The target is a putative lipoprotein from Pseudomonas fluorescens.

Target sequence: MSNTLFRTLALSSPLVLASCTTAAPTASTPVASKAIEAFVDICLKTAPSFAGSAEAAKRFGINDLQDMGFTRIGFTADKNLSVQLSEKECVVTTPEQPDDSLTRQLLSAAQTYSQTPVADRVPSKVRIQDNNFILQHDRNGGEAYVLLRNK

Starting minibinder sequence: MTTEEVERILESKLEEVRAAKAAGNDLKAIVTMIKAVKVAYFFMQAGGKLSPKSKELLEQIGKTVYN

The two are predicted to dock like this:
Amino acid sequence: MSNTLFRTLALSSPLVLASCTTAAPTASTPVASKAIEAFVDICLKTAPSFAGSAEAAKRFGINDLQDMGFTRIGFTADKNLSVQLSEKECVVTTPEQPDDSLTRQLLSAAQTYSQTPVADRVPSKVRIQDNNFILQHDRNGGEAYVLLRNK
Amino acid sequence: MTTEEVERILESKLEEVRAAKAAGNDLKAIVTMIKAVKVAYFFMQAGGKLSPKSKELLEQIGKTVYN
């Protein structure tokens, strides 16, 4: 069993390799995860009032928000992205994602919208259009990105 | 998932929310509420009907979190 019959044939991988380049996986550009993009568009850009959050959610495939009384909730058809919207908070959730950089991506994205410096940790304070919020990333049992009004 | 299972889960979430608020941990209370809302939503999407008890538990969770 020890023998790998690998004759070195010439693997001349001639390969011309080049021919395979057409499948360039630009999608692997690690800008921000889809969840972070959704949180930016649904929550950060619509703070402080969250007016327009439901419309923004449609661009991510969340077309129906169910009224649960104190909050509204919607999911993509595949259930891999959700939003919860209330007067005091805007939340995007996904199943657990094995990417240790997600909190840093969230904090980096929040810098663009905060009038004050965003701490390098969660929870952190952010100030958007003269309103104070808490930014949180909870990773217990899934990913939850939270923008909560703080007074 | 059965109606009784949803009720038990929501009872547990309400207890967690109350404990978090008593400890001054508002963020934990909100995260717990987020999960409770998802449980109820999925039950309804699967064709379930929330019992009066489940609706009351959800209302109490929301009142406790935002109080």
């Amino acid at each position: 069993m020890s023998n790998t019959l690998f004759r070195t044939l010439a693997l001349s991988s001639p390969l011309v390799l080049a021919s395979c380049t057409t499948a360039a996986p630009t999608a692997s550009t690690p800008v921000a995860s889809k969840a972070i993009e959704a949180f930016v568009d649904i929550c950060l850009k619509t703070a402080p009032s969250f007016a327009g959050s439901a419309e923004a959610a449609k661009r991510f495939g969340i077309n129906d928000l169910q009224d649960m009384g104190f909050t509204r909730i919607g999911f993509t058809a595949d259930k891999n992205l959700s939003v919860q919207l209330s007067e005091k908070e805007c939340v995007v959730t996904t199943p657990e994602q094995p990417d240790d950089s997600l909190t840093r991506q969230l904090l980096s994205a929040a810098q663009t919208y905060s009038q004050t410096p965003v701490a390098d940790r969660v929870p952190s304070k952010v100030r958007i259009q003269d309103n104070n919020f808490i930014l949180q990333h909870d990773r217990n049992g899934g990913e939850a990105y939270v923008l909560l009004r703080n007074k | 998932m059965t109606t009784e299972e949803v009720e038990r889960i929501l009872e547990s979430k309400l207890e967690e929310v109350r404990a978090a608020k008593a400890a001054g941990n508002d963020l934990k209370a909100i995260v717990t509420m987020i999960k409770a809302v998802k449980v109820a939503y999925f039950f309804m999407q699967a064709g379930g009907k929330l019992s009066p008890k489940s609706k009351e538990l959800l209302e109490q969770i929301g009142k406790t979190v935002y109080n």

All structures and binding outcomes described here come from computation, and none has been measured.

## Variant 1

The starting design receives Met33→Leu and Ile34→Tyr, and predicted binding is far weaker. Leu33 still rests on target Phe70, but Tyr34 gives up isoleucine's packing on target Gln84 and Val91 and its backbone hydrogen bond to Gln84, touching target Thr93 instead. The binder shifts, and its Lys38 loses a hydrogen bond to Thr93. The ring may be too bulky for the space isoleucine fills. The starting design remains the running best.

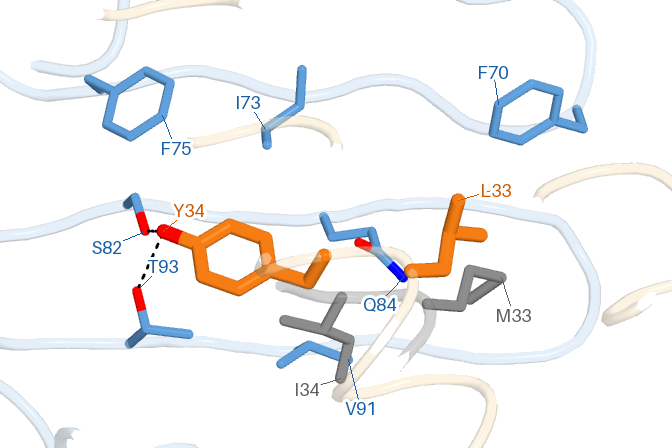
Ile34→Tyr and Met33→Leu near target Phe70, Gln84, Val91 and Thr93, with old side chains gray, new ones orange and target residues blue. In every panel, a dashed line is a polar contact in that particular model; some don't hold up in repeat predictions, and the text doesn't count them.

## Variant 2

With Leu27→Phe, Ile34→Ala and Tyr41→Val, the binder heavily underperforms the starting design in silico. Phe27 keeps target Ile134 but loses Pro123 and Gln136. Ala34 only grazes target Glu89, and Val41 holds target Phe75 without reaching Gln66 or Ile73. Packing thins all along the binder's second helix, which probably explains the drop, though no single mutation can be blamed.

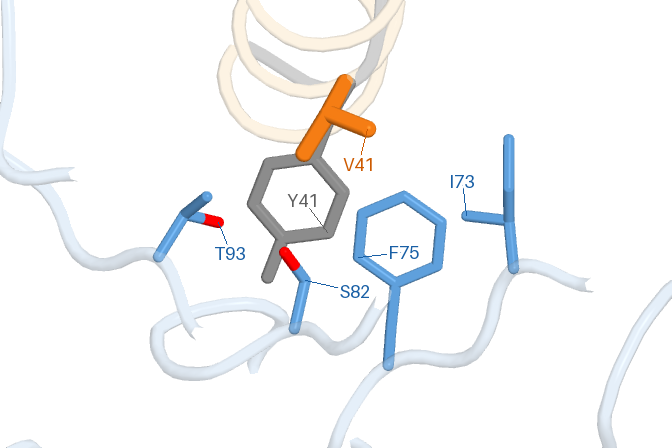
Tyr41→Val near target Ile73 and Phe75, with the old binder overlaid on the new pose.

## Variant 3

Lys35→Leu, Leu58→Ala and Gly62→Asp together make predicted binding much weaker. Binder Lys35 donates a hydrogen bond to the backbone of target Asn140, which a leucine side chain cannot do, and the bond from binder Lys38 to target Thr93 also disappears. Ala58 and Asp62 both settle against target Phe70, apparently too little to offset the losses.

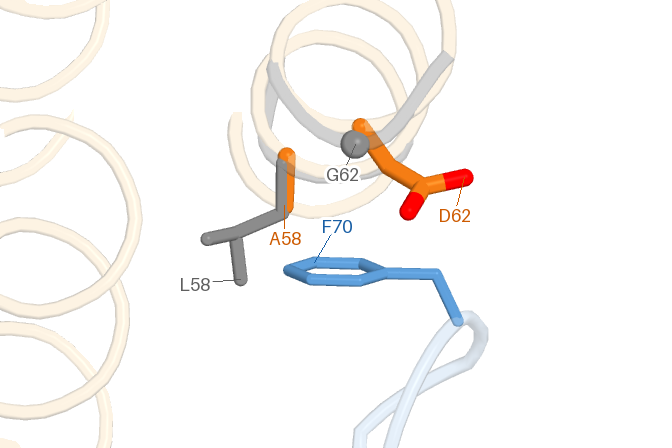
Leu58→Ala and Gly62→Asp beside target Phe70, with the old binder superimposed on the new pose.

## Variant 4

Leu27→Val with Leu58→Met leaves predicted binding about the same. The shorter Val27 retains target Pro123 and Gln136 but not Ile134, while Met58 lies against target Phe70, which leucine only brushed. These changes may be minor, or may cancel. The starting design is kept.

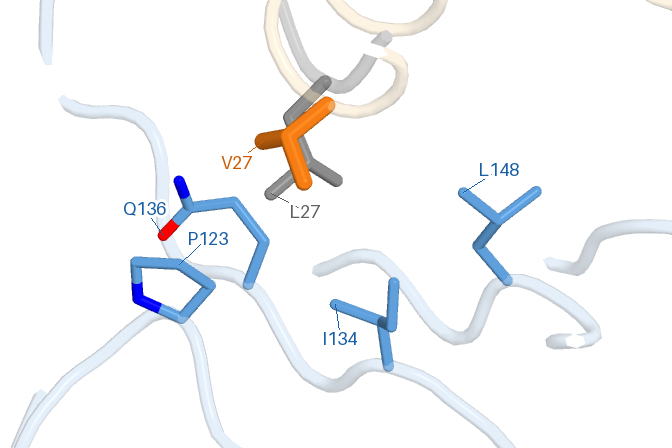
Leu27→Val among target Pro123, Ile134, Gln136 and Leu148.

## Variant 5

Val37→Ala and Tyr66→Phe give a variant that underperforms by a wide margin in silico. In the running best, Val37 nestles among target Phe70, Thr71, Ile73 and Gln84, and Tyr66 hydrogen-bonds to target Ser86 and Glu89. Removing valine's branches and tyrosine's hydroxyl could undermine both sites, but the variant cannot be placed reliably on the target, so its contacts are unknown.

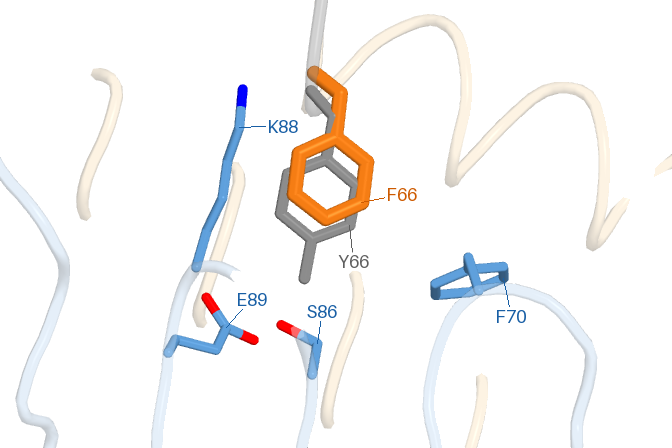
Tyr66→Phe near target Phe70, Ser86, Lys88 and Glu89, with the variant overlaid on the earlier design's pose.

## Variant 6

The binder receives Ile30→Ala and Gly62→Pro, and predicted binding is stronger. Pro62, in the third helix, sits against target Phe70, which glycine hardly reached, while Ala30 gives up most of isoleucine's contact with target Leu148. Proline's ring is a good partner for an aromatic face and may supply the gain, although the mutations are not tested separately. Binder Tyr66 loses its hydrogen bonds to target Ser86 and Glu89 along the way. This variant becomes the running best.

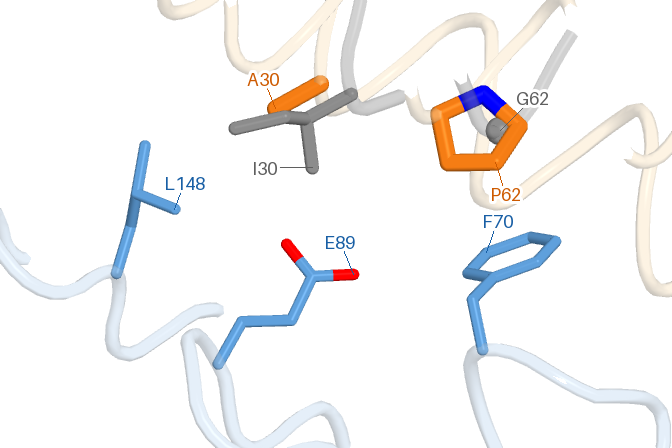
Ile30→Ala and Gly62→Pro with target Phe70, Glu89 and Leu148.

## Variant 7

Adding Ala30→Arg and Leu58→Met makes no appreciable difference in silico. Arg30 forms a salt bridge with target Glu89, hydrogen-bonds to the backbone of target Lys88 and Arg149, and leans on Leu148. Binder Met58 makes only glancing contact. The cost of ordering and dehydrating a long charged side chain may cancel the new bonds. Neither mutation is kept.

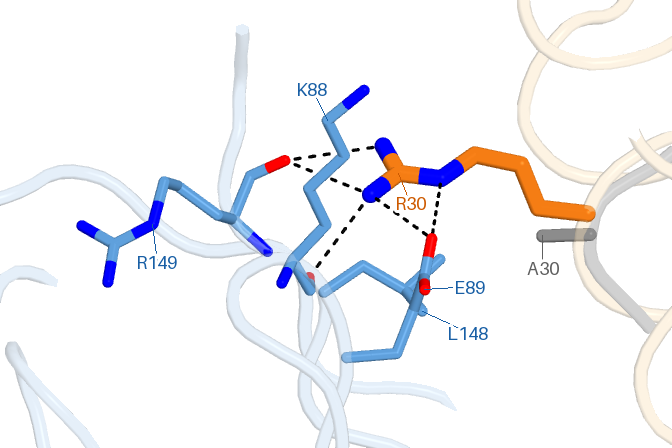
Ala30→Arg beside target Lys88, Glu89, Leu148 and Arg149.

## Variant 8

After Asn25→Lys, Lys38→Met and Pro62→Lys, predicted binding is weaker. Binder position 25, in a loop, has no lasting target contact either way. Met38 lies on target Phe75 but loses lysine's hydrogen bond to Thr93, and binder Lys62 meets target Phe70 with a flexible chain in place of a rigid ring. Either change could account for the decline.

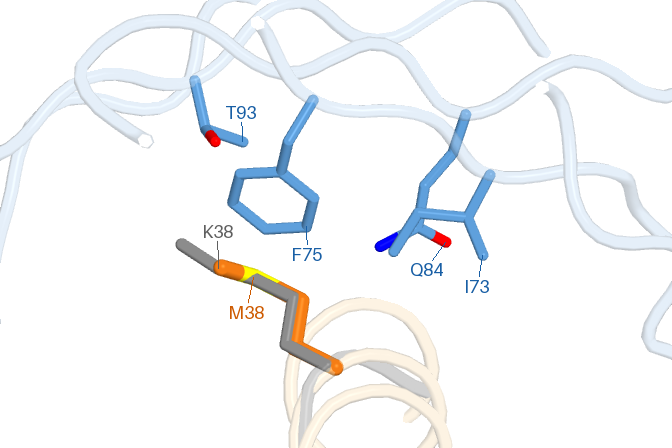
Lys38→Met near target Ile73, Phe75, Gln84 and Thr93.

## Variant 9

The combination of Ala23→Lys, Met33→Leu and Pro62→Lys underperforms the running best in silico. Binder position 23 stays off the interface, and positions 33 and 62 both still touch target Phe70, so the contacts offer no clear explanation. Pro62→Lys is shared with the previous variant, which suggests, without proving, that the proline matters.

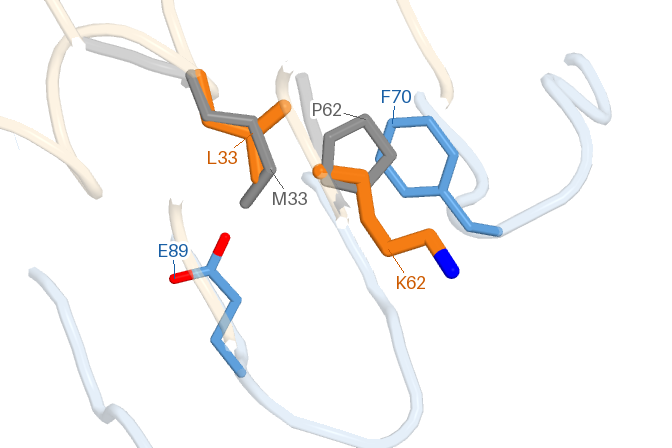
Met33→Leu and Pro62→Lys with target Phe70 and Glu89.

## Variant 10

Ile34→Arg, Leu58→Met and Pro62→Arg weaken predicted binding. Arg34 preserves the backbone hydrogen bond to target Gln84 and the contact with Val91, and adds a salt bridge to Glu89, but loses Val146. Binder Leu27 and Val31 also part from target Ile134 and Asp138, respectively, while Met58 and Arg62 contact target Phe70. A charged group may suit the valine patch less well than isoleucine does, and losing the proline may contribute.

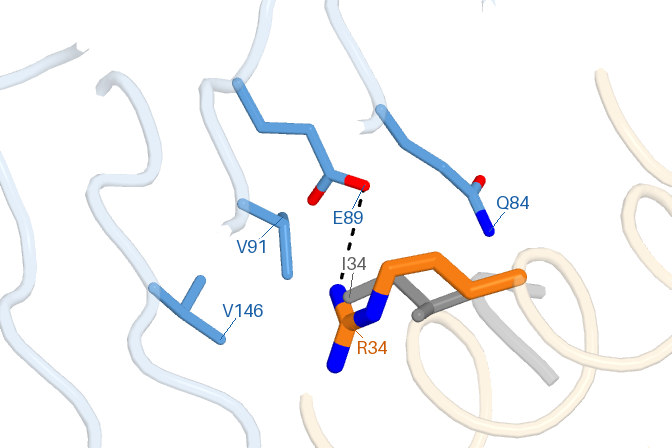
Ile34→Arg among target Gln84, Glu89, Val91 and Val146.

## Variant 11

With Leu27→Asn and Tyr66→Leu, the variant is roughly level with the running best in silico. Asn27 leaves target Pro123, Ile134 and Gln136 for Asp138 and a hydrogen bond to Tyr145, which binder Ala30, Val31 and Ile34 now also touch. Binder position 66 moves from target Lys88 to Arg149. One set of contacts seems to stand in for another, and the running best is unchanged.

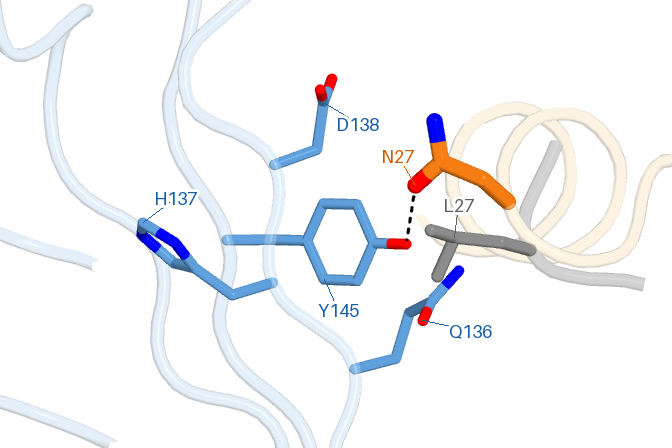
Leu27→Asn near target Gln136, Asp138 and Tyr145, with the old binder overlaid on the new pose.

## Variant 12

The combination of Ser12→Ala, Met33→Gln and Phe42→Leu outperforms the running best in silico. Gln33 keeps methionine's packing against target Phe70 and adds a hydrogen bond to Glu89, so its amide plausibly suits a spot between an aromatic ring and a carboxylate. Leu42 touches target Lys79 as well as Phe75, and Ala12 is away from the interface. Binder Val37 trades target Phe70 and Thr71 for Met68. All three mutations are carried forward, with their separate shares unresolved.

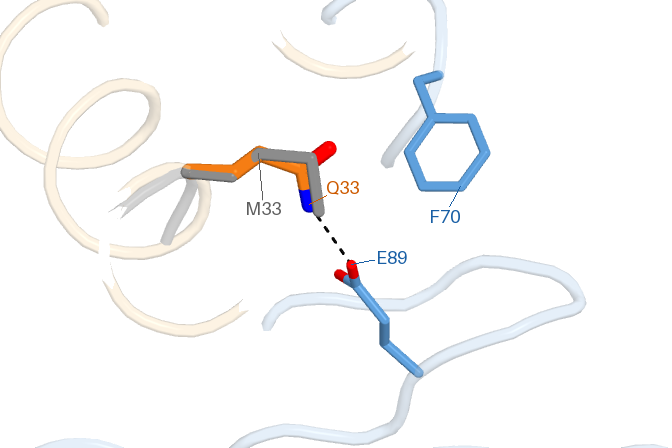
Met33→Gln beside target Phe70 and Glu89.

## Variant 13

Gln33→Met, Lys38→Arg and Leu58→Gln yield weaker predicted binding than the new running best. Restoring methionine removes the hydrogen bond to target Glu89. Arg38 stays on target Phe75 but exchanges the Thr93 hydrogen bond for a salt bridge with Glu143, and binder position 58 still only skims target Met68. The salt bridge apparently does not repay the lost bonds.

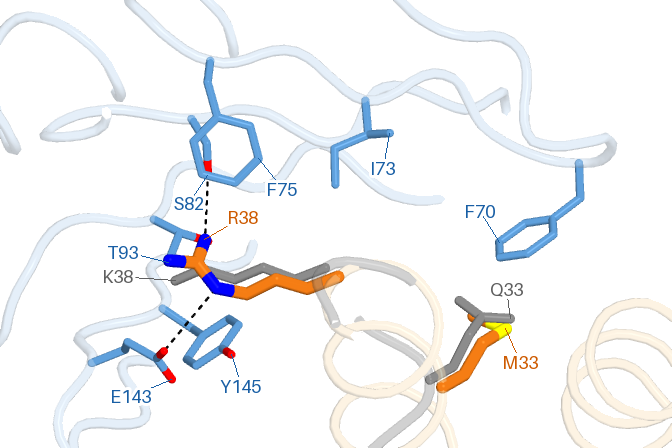
Lys38→Arg and Gln33→Met with target Phe70, Phe75, Glu89, Thr93 and Glu143.

## Variant 14

Carrying Lys35→Asn and Tyr66→Met, the binder underperforms in silico. In the running best, Lys35 pairs with target Asp138 and bonds to the Asn140 backbone, whereas the shorter, neutral asparagine holds neither. Tyr66 lies against target Phe70, Lys88, Glu89 and Leu148 and hydrogen-bonds to Glu89, while Met66 merely grazes Lys88. Either loss could be responsible.

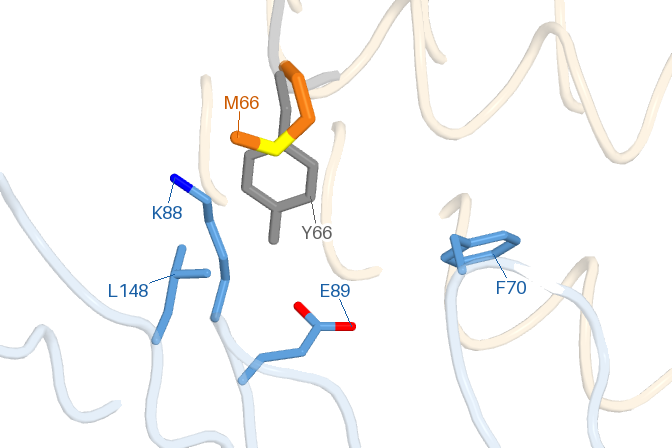
Tyr66→Met near target Phe70, Lys88, Glu89 and Leu148.

## Variant 15

Asp26→Glu and Ala30→Met leave predicted binding essentially unchanged. Binder position 26 has no persistent partner on the target. Met30 extends beyond target Leu148 to Glu89 and Val146, but binder Ile34 loses Val146 and binder Leu27 loses target Gln136. The larger side chain seems to redistribute packing without a net gain, and neither mutation is adopted.

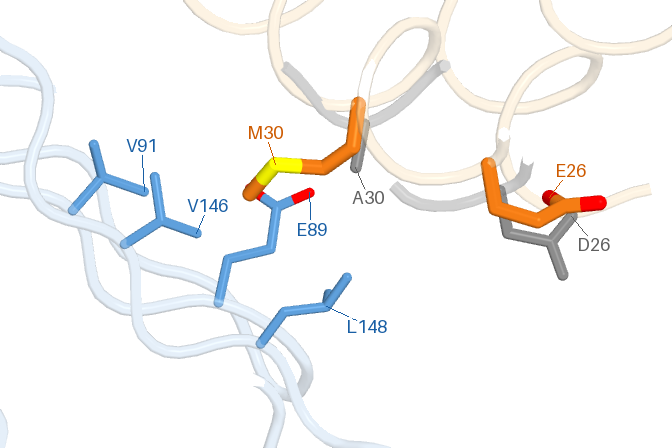
Ala30→Met and Asp26→Glu with target Glu89, Val91, Val146 and Leu148.

## Variant 16

With Leu27→His and Tyr41→His, predicted binding is far weaker. His27 keeps target Pro123 but loses Ile134 and Gln136. His41 touches the same target residues as tyrosine: Gln66, Met68, Ile73 and Phe75. A polar imidazole may sit poorly on that largely hydrophobic surface, though the contacts alone do not explain so large a drop.

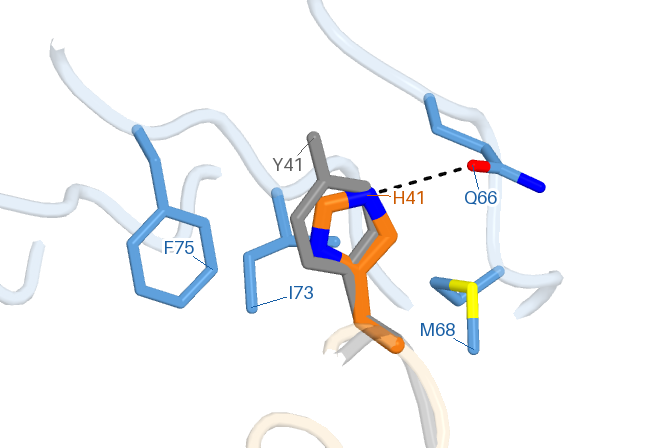
Tyr41→His among target Gln66, Met68, Ile73 and Phe75.

## Variant 17

Ala40→Ser, Tyr41→Ala and Leu42→Phe produce a variant about even with the running best in silico. Ala41 loses target Gln66 yet still meets Met68, Ile73 and Phe75, and binder positions 40 and 42 keep their partners. Binder Gln45 newly reaches target Phe75 and Lys79, perhaps compensating. In this setting the tyrosine ring appears dispensable, but the running best stays as it is.

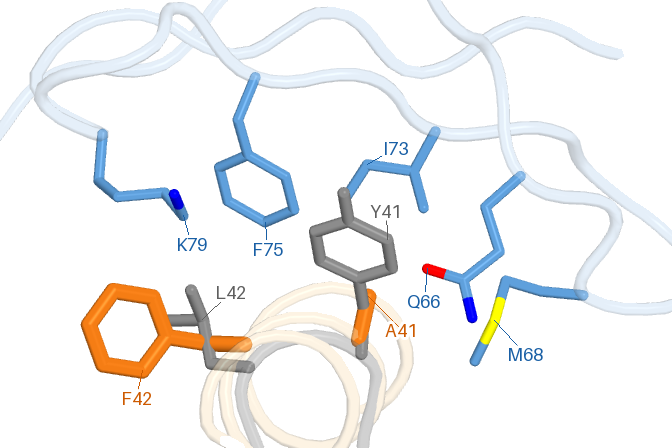
Tyr41→Ala and Leu42→Phe near target Gln66, Met68, Ile73, Phe75 and Lys79.

## Variant 18

The variant with Gln33→Lys, Ile34→His and Leu42→Glu underperforms severely in silico. Lys33 forms a salt bridge with target Glu89 but leaves Phe70. His34 keeps the backbone bond to target Gln84 while losing Val91 and Val146, and Glu42 lets go of target Phe75 and Lys79. Binder Lys38 also loses its bond to target Thr93. Putting charged or polar groups at these packing sites probably costs much more than the salt bridge returns.

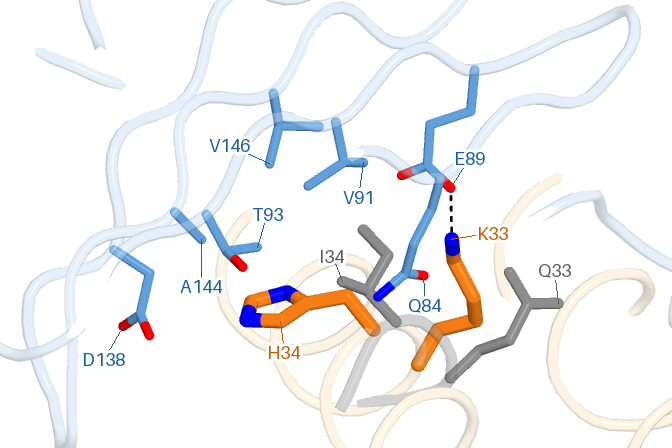
Ile34→His and Gln33→Lys with target Gln84, Glu89, Val91 and Val146.

## Variant 19

Gln33→Met paired with Pro62→Trp makes predicted binding weaker. Both new side chains contact target Phe70, but the hydrogen bond from position 33 to target Glu89 is gone. Binder Tyr66 loses target Phe70, and binder Val37 and Tyr41 lose target Met68. The missing bond, crowding by the large indole, or both may be the cause.

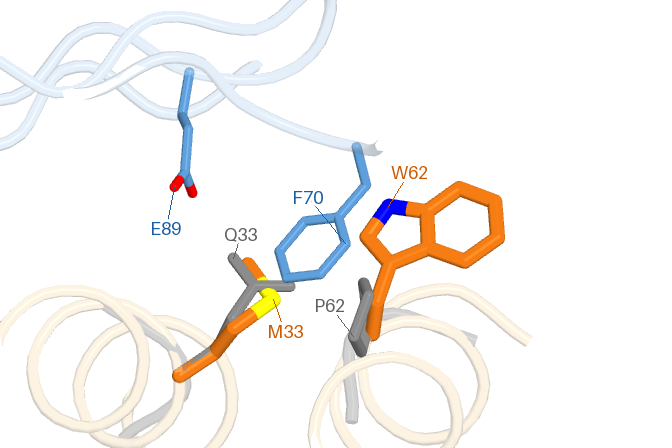
Gln33→Met and Pro62→Trp beside target Phe70 and Glu89.

## Overall best

The best design is variant 12, which carries Ser12→Ala, Ile30→Ala, Met33→Gln, Phe42→Leu and Gly62→Pro. Its predicted binding is far stronger than that of the starting design, and its interface is modelled with confidence.

Final sequence: MTTEEVERILEAKLEEVRAAKAAGNDLKAAVTQIKAVKVAYLFMQAGGKLSPKSKELLEQIPKTVYN

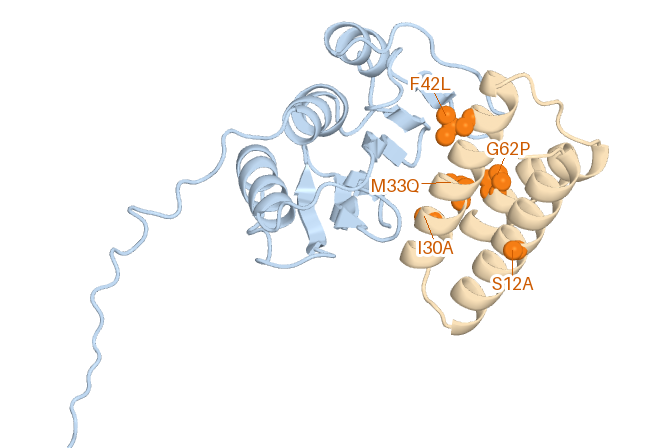
The whole final complex, with the target pale blue, the binder pale orange and side chains that differ from the start as orange spheres.

## What the target wants

The predictions favor a binder that lays its second helix across the target's strands, with the third helix covering target Phe70. Since mutations always come in groups here, the preferences at single positions are inferences.

At the center, they favor a branched hydrophobic Ile34 on target Val91 and Val146, with Val37 against target Met68, Ile73 and Gln84. Binder position 42 suits leucine or phenylalanine on target Phe75, and position 62 a compact proline on target Phe70. Around this packing, the favored polar links join binder Gln33 to target Glu89, binder Lys35 to target Asp138 and Asn140, and binder Lys38 to target Thr93.

Other binder positions allow more latitude. Alanine suffices at 30, where arginine and methionine bring no evident gain. Valine or asparagine at 27, alanine at 41 and leucine at 66 each appear in variants with little predicted change, although the best design keeps Leu27, Tyr41 and Tyr66.

The predictions disfavor every variant that replaces binder Ile34, Lys35, Val37, Lys38, Gln33 or Pro62, as well as the paired histidines at 27 and 41. They also argue against trading hydrophobic packing or an existing hydrogen bond for a new salt bridge.